Scientist: The target is an OST-HTH/LOTUS domain-containing protein from Neisseria, possibly just one domain of it.

Target: MDSGSNHAAGTAPNSGIRKKTANELKCDTALMNLLREAIANCRDEDGWAPLSHVGKVINNQSSFDSRNYGYEKLGDLFRAIDIFETKLSENKSQLYVKNKRTK

Starting minibinder: GIDDDEIIKLIEELIEAVKKYNDDDDTIVDNLYDAKDIYKNGSKEDLIRFLKKIYDDYPDLRKFISKFIKKLENA

Structure prediction before any mutation:
């Protein structure tokens, strides 16, 4: 049963949805605004926001899906964009994200 | 034509002009900081394409953006 066409482009090349480059992502101003505002809503005084909270904010406000940009997880998307920084919590159980240009 | 240093200088001038008009809204300034990276890691054509998106998304800034785009296209 070869009915994988449930995905957006089962019969056509998906090269345009494969991993978008950092420049391509930064050119998508709606995406960039969404990501920056989500961090701003969740960040602490040092600028770090838990990725899980950022994800909740994004999903509550939009029909966002990182796979439309070629990334399986939201964290992978943030890591691909050089204006964002990621780190693990001290116990390494969750990711944090920061917008390098704030502050 | 216009060289890399002049393009970067013009982007910085655009950013400073926009900051004066929108000092409590960092969203557009953040997008314009991306313009330097887009140019450095891509091309003048990538930069022009990006600025046209900004032009479409921010009607208040169209005068600023269109002047810059015209300089780039005429260089």
């Amino acid at each position: 049963m070869d009915s994988g066409s449930n995905h957006a482009a089962g019969t056509a090349p998906n090269s345009g949805i494969r991993k978008k480059t950092a420049n391509e992502l930064k050119c998508d101003t709606a995406l960039m605004n969404l990501l920056r505002e989500a961090i701003a809503n969740c960040r602490d005084e040092d600028g770090w926001a838990p990725l899980s909270h950022v994800g909740k904010v994004i999903n509550n406000q939009s029909s966002f899906d990182s796979r439309n940009y070629g990334y399986e997880k939201l964290g992978d998307l943030f890591r691909a964009i050089d204006i964002f920084e990621t780190k693990l919590s001290e116990n390494k159980s969750q990711l944090y994200v920061k917008n390098k240009r704030t502050k | 034509g216009i060289d890399d240093d002049e393009i970067i200088k013009l982007i910085e001038e655009l950013i400073e002009a926009v900051k004066k008009y929108n000092d409590d809204d960092d969203t557009i300034v953040d997008n314009l900081y991306d313009a330097k990276d887009i140019y450095k890691n891509g091309s003048k054509e990538d930069l022009i394409r990006f600025l046209k998106k900004i032009y479409d998304d921010y009607p208040d800034l169209r005068k600023f953006i269109s002047k810059f785009i015209k300089k780039l296209e005429n260089a």

Where is the site?

Colleague: It spans the target's helical residues N23, K26, C27, T29, M32, N33 and R36, and its loop residues D28, D82, I83 and R101. All the structures and binding effects we discuss are computed, not measured.

Scientist: In the binder's second helix, T27 rests on target N33, while N31 touches target T29 and hydrogen-bonds to N33 and R36. Would T27D+N31H be a stronger or a weaker candidate?

Colleague: Much stronger, the predictions say, so it becomes the parent, the design we build on. Binder D27 and H31 both hydrogen-bond to target N33, and H31 lies against T29. Binder K53 also reaches T29, though D30 loses its salt bridge to target R36. Better pairing with N33 may explain the gain, but this design can't separate the mutations.

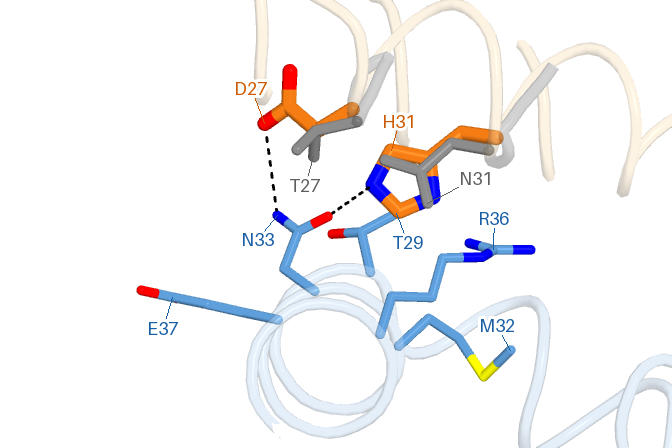
T27D+N31H near target T29, N33 and R36, with old side chains gray, new ones orange and target residues blue. Dashes in these pictures mark polar contacts in a single prediction; only those that persist from model to model count as bonds in the text.

Scientist: Binder D34 touches target K26 and forms salt bridges with R36 and R101. D57, in the third helix, hydrogen-bonds to target T29. Does D34E+D57E improve binding?

Colleague: No, it makes predicted binding much worse. The glutamates keep those interactions and add packing, E34 on target I83 and E57 on T29, so the contacts don't explain the drop. Either longer side chain could be responsible.

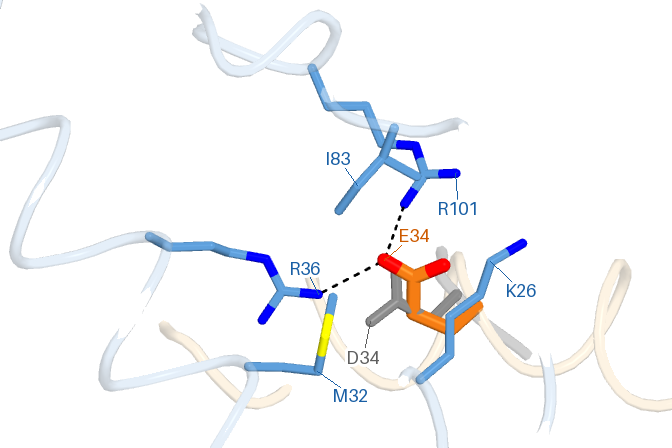
D34E among target K26, R36, I83 and R101.

Scientist: Is binding impaired by D34H alone, replacing the aspartate that pairs with those arginines?

Colleague: Yes, severely in the prediction, which finds no reliable placement for the binder. Histidine is bulkier and lacks the negative charge that probably holds target R36 and R101.

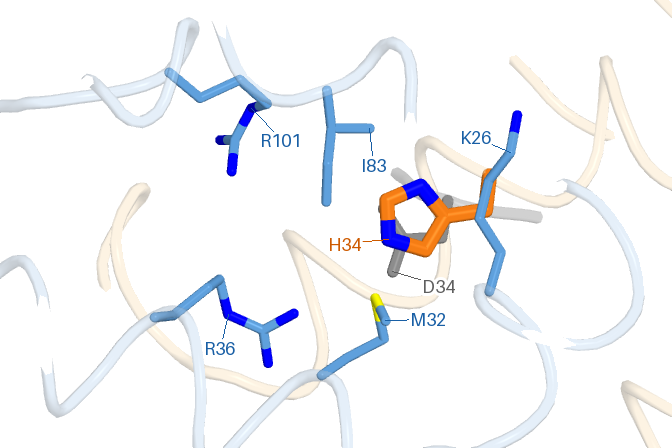
D34H with target K26, R36 and R101.

Scientist: Binder I38, in the second helix, packs against target N23, K26 and C27, with a backbone hydrogen bond to N23. Would I38V be stronger or weaker?

Colleague: Neither; it's predicted to be equivalent, and the parent stays. Valine keeps the same contacts, and binder F50 now touches target K26. A slightly smaller branched hydrophobe apparently suffices here.

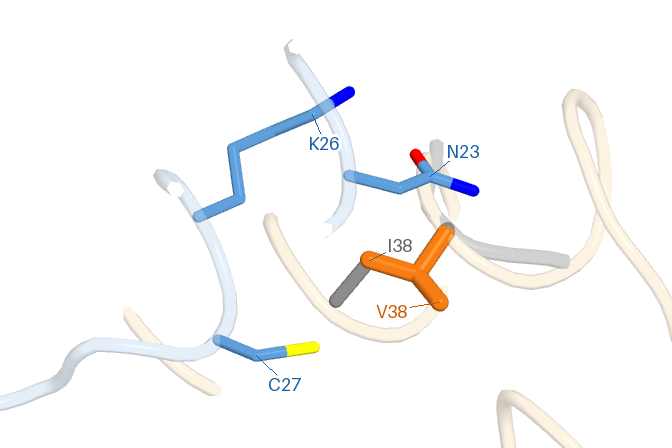
I38V beside target N23, K26 and C27.

Scientist: Back to binder D57 and its hydrogen bond to target T29. Does D57L improve binding?

Colleague: Yes, in the model, and this is the new parent. Leucine packs on T29 instead. Binder K53 gains a hydrogen bond to the backbone of target C27, while I38 stops packing on N23. Threonine has a methyl group as well as a hydroxyl, and covering it with a hydrophobe may cost less than stripping water from a carboxylate.

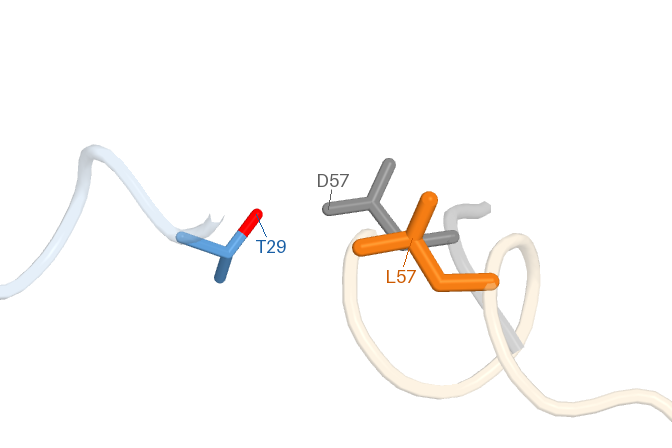
D57L next to target T29.

Scientist: Binder F50, also in the third helix, lies against target C27 and T29. Is binding impaired by F50I?

Colleague: No, predicted binding is preserved, though with no gain we keep phenylalanine. Isoleucine touches C27 but not T29. Binder D30 regains its salt bridge to target R36 and I38 its packing on N23, while D37 loses its bridge to K26. Those changes may balance out.

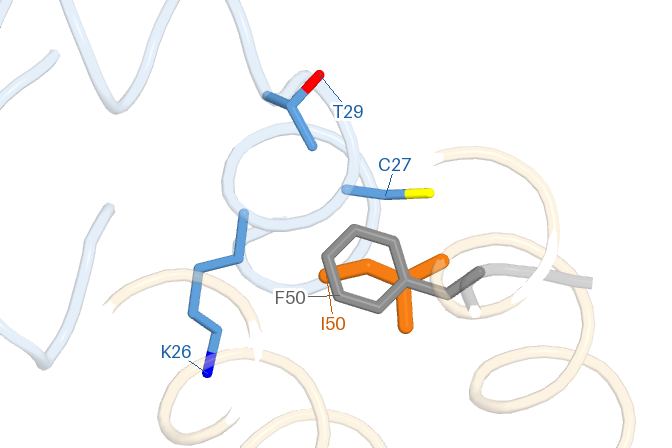
F50I with target K26, C27 and T29.

Scientist: Binder N41, in the second helix, only grazes target N23, and F68, in the fourth, has no lasting target contact. Would N41E+F68Y be stronger or weaker?

Colleague: Neither; it computes as about equal, so we keep neither mutation. E41 sits near the like charge of target D82, and Y68 stays clear of the target. Neither adds a favorable contact.

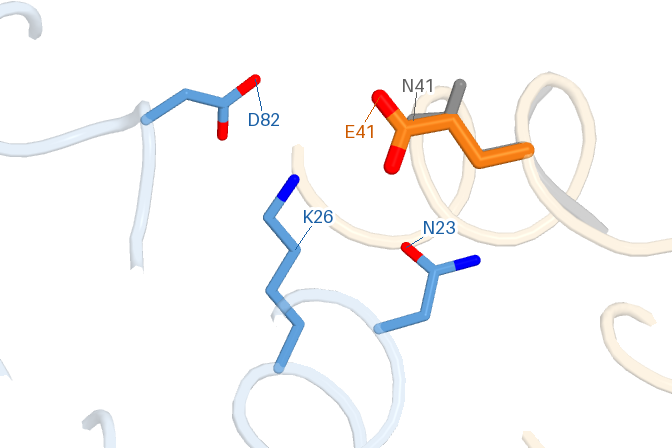
N41E near target N23, K26 and D82.

Scientist: Binder K53, in the third helix, hydrogen-bonds to the backbone of target C27 and leans on T29. Does K53N improve binding?

Colleague: No, it's expected to make binding worse. Asparagine hardly reaches either residue. Lysine's length probably lets it lay its carbon chain on T29 while offering its amine to the backbone.

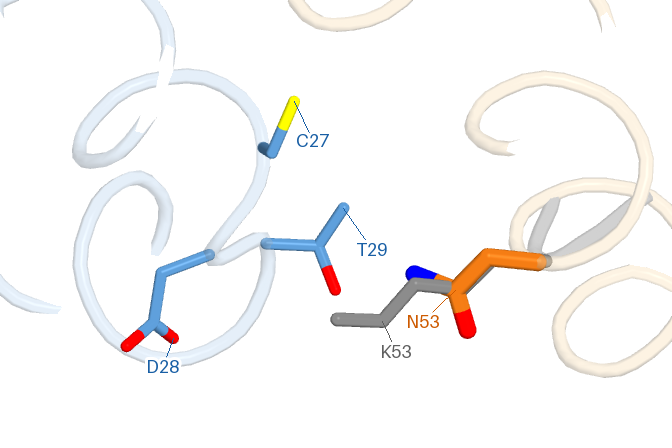
K53N beside target C27, D28 and T29.

Scientist: Is binding impaired by N41E+K53N, pairing that mutation with a change to the residue skimming target N23?

Colleague: Yes, the model has it impaired. E41 now packs on N23, but binder N53 again only brushes target C27 and T29. This resembles K53N alone, so losing the lysine is the likely cause.

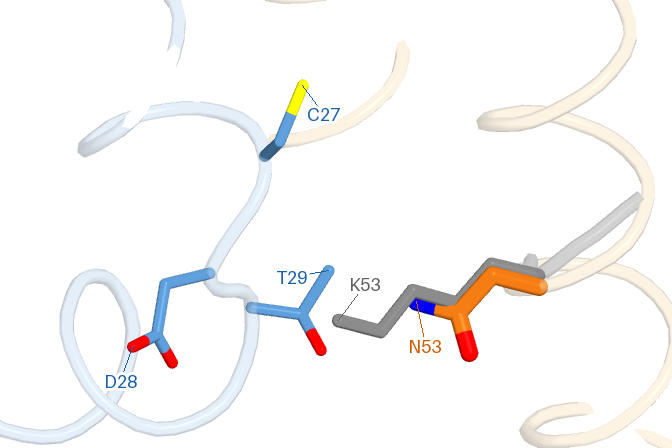
K53N from N41E+K53N, with target C27, D28 and T29.

Scientist: Return to binder F50, resting on target C27 and T29. Would F50L be stronger or weaker?

Colleague: Much weaker, by the prediction. Leucine touches only C27. Binder I38 loses its packing on C27 and its backbone hydrogen bond to target N23, though it packs on N23 again, and Y33 gains a backbone hydrogen bond to target R101. Isoleucine also gave up T29 without harm, so I suspect leucine's shape unsettles the packing around I38.

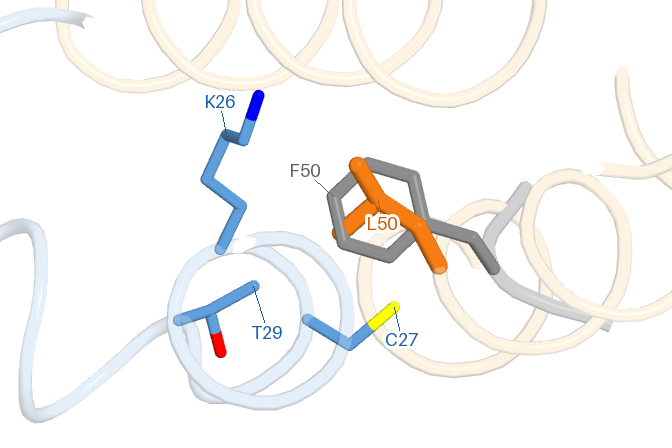
F50L with target K26, C27 and T29.

Scientist: Does K53G improve binding, removing the side chain that meets target C27 and T29?

Colleague: No, modelled binding gets much worse. Glycine makes no stable target contact. Binder D30 loses its backbone hydrogen bond to target R101 and D37 its salt bridge to K26, although I38 and D46 pick up contacts with target N23. Glycine may also loosen the helix, which could explain a larger drop than with asparagine.

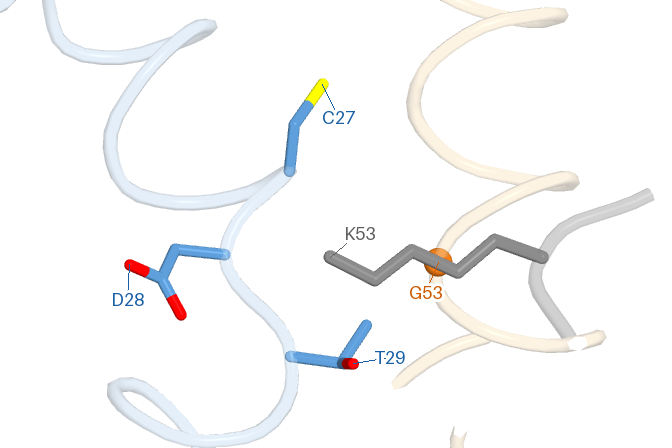
K53G near target C27, D28 and T29.

Scientist: Binder I38 in this parent packs on target K26 and C27 and keeps its backbone hydrogen bond to N23. Is binding impaired by I38A?

Colleague: Yes, badly, according to the model, and no dependable binding arrangement emerges. Valine was enough earlier, but alanine is probably too small to cover this patch.

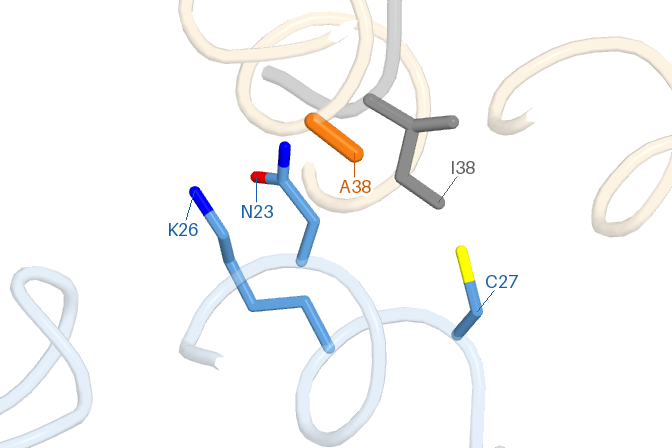
I38A beside target N23, K26 and C27.

Scientist: Would I38V+N41Y be stronger or weaker? It changes that same packing residue and its neighbor at the fringe of target N23.

Colleague: Much weaker, it's predicted, with the binder's position left uncertain. Valine was tolerated in an earlier parent, so the bulky tyrosine is the suspect, but we don't see N41Y alone.

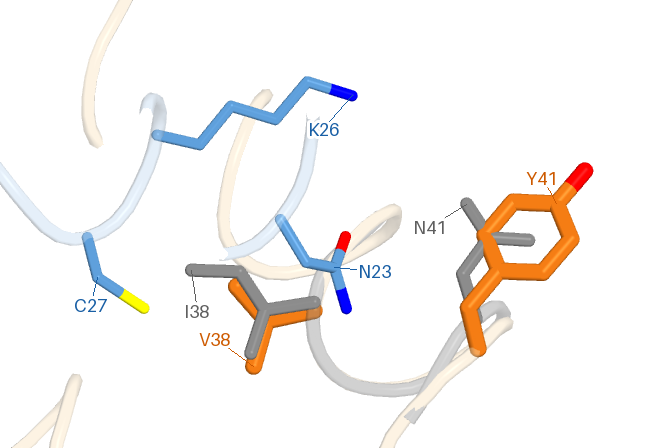
I38V+N41Y laid onto the parent's pose, with target N23, K26 and C27.

Scientist: Binder D23 sits in a loop, with no persistent target contact. Does D23P improve binding?

Colleague: No, it's roughly neutral in the prediction, and the parent stands. Proline makes no lasting contact either, and the loop seems to accommodate its rigidity.

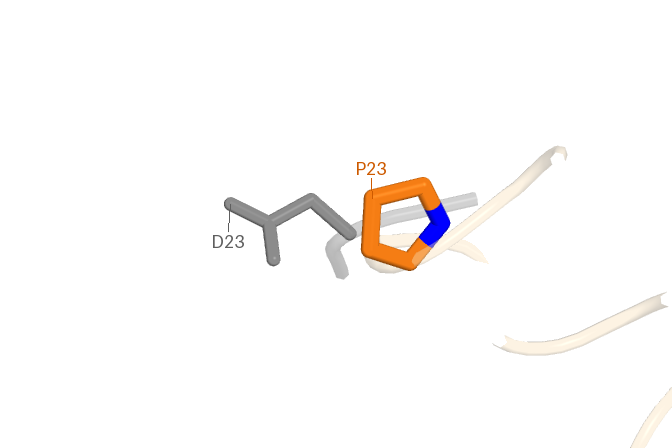
D23P, with no target residue close enough to draw.

Scientist: Binder H31 packs on target T29 and hydrogen-bonds to N33. Is binding impaired by H31N, restoring the starting residue?

Colleague: Yes, the computed loss is large, and the binder has no convincing placement. This isolates H31 as important in the current parent, where D27 can't make up for it. The ring may combine packing and hydrogen bonding better than an amide does.

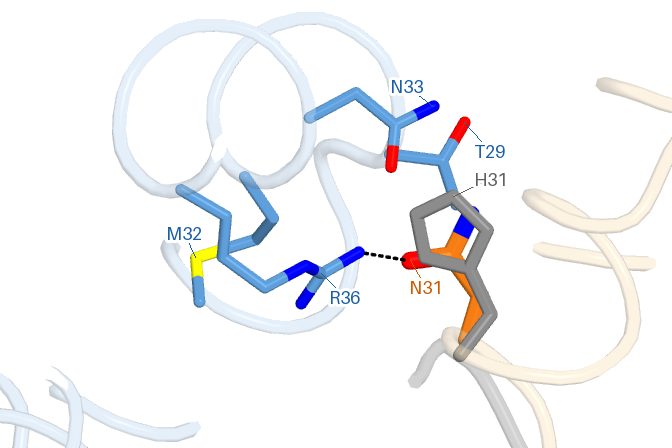
H31N with target T29, M32, N33 and R36.

Scientist: Binder D37, in the second helix, touches target K26 and forms salt bridges with K26 and R101, but lies near the negative D82. Would D37F be stronger or weaker?

Colleague: Much weaker, in the model. The binder shifts, and phenylalanine finds no steady partner. Binder D30 and D34 lose their bonds to target R101, and D34 comes off K26. Pairing with the positive residues evidently outweighs any repulsion from D82.

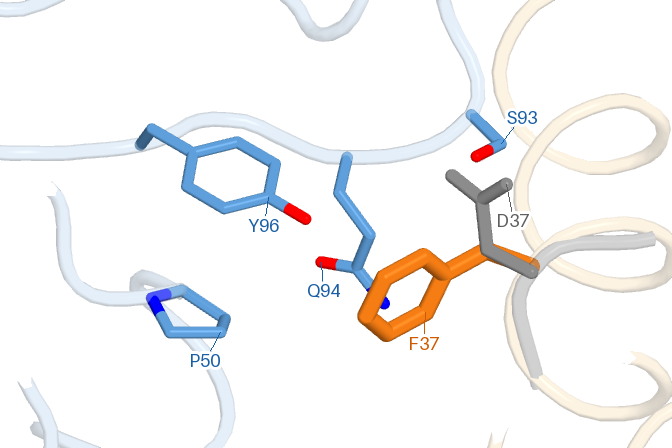
D37F with the parent laid onto the variant's pose, near target P50, S93, Q94 and Y96.

Scientist: Binder D25 is a loop residue without regular target contact, and D34 meets target K26, R36 and R101. Does D25F+D34L improve binding?

Colleague: No, predicted binding is far worse, with no trustworthy complex. Leucine can't form salt bridges, which fits the D34H result, though D25F may contribute too.

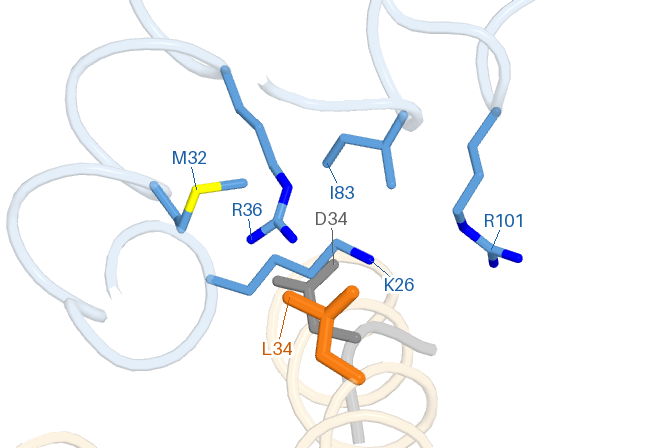
D34L with target K26, R36 and R101.

Scientist: Which design comes out best overall?

Colleague: The one carrying T27D+N31H+D57L. It's predicted to bind far better than the start, with a confidently modelled interface.

Final design: GIDDDEIIKLIEELIEAVKKYNDDDDDIVDHLYDAKDIYKNGSKEDLIRFLKKIYDLYPDLRKFISKFIKKLENA

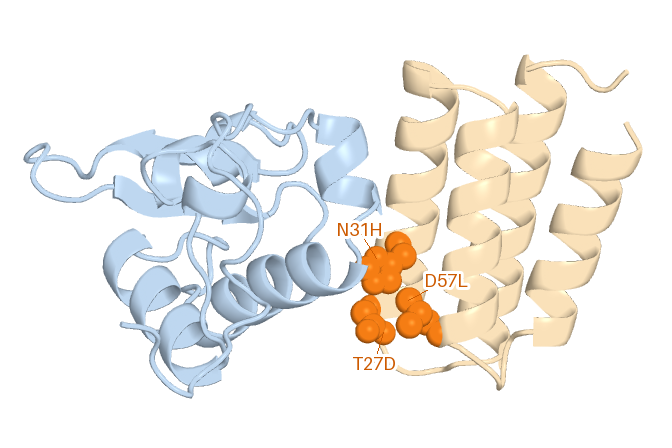
The final complex, with the target pale blue, the binder pale orange and side chains that differ from the start as orange spheres.

Scientist: So what does this target want from a binder?

Colleague: The predictions favor aspartates at binder positions 34 and 37, facing the target's positive K26, R36 and R101, with D30 and Y33 alongside. They favor histidine at 31 against target T29 and N33. D27 also bonds to N33, though its separate contribution is unknown.

Around target K26, C27 and T29, they favor well-fitted hydrophobes on the binder: isoleucine or valine at 38, phenylalanine or isoleucine at 50, and leucine at 57. Lysine at 53 supplies the reach to the C27 backbone.

They disfavor removing the charge at binder 34 or 37, shortening 53, asparagine at 31, alanine at 38 and leucine at 50. Lengthening the acids at 34 and 57 together also fares poorly, and tyrosine at 41 is suspect.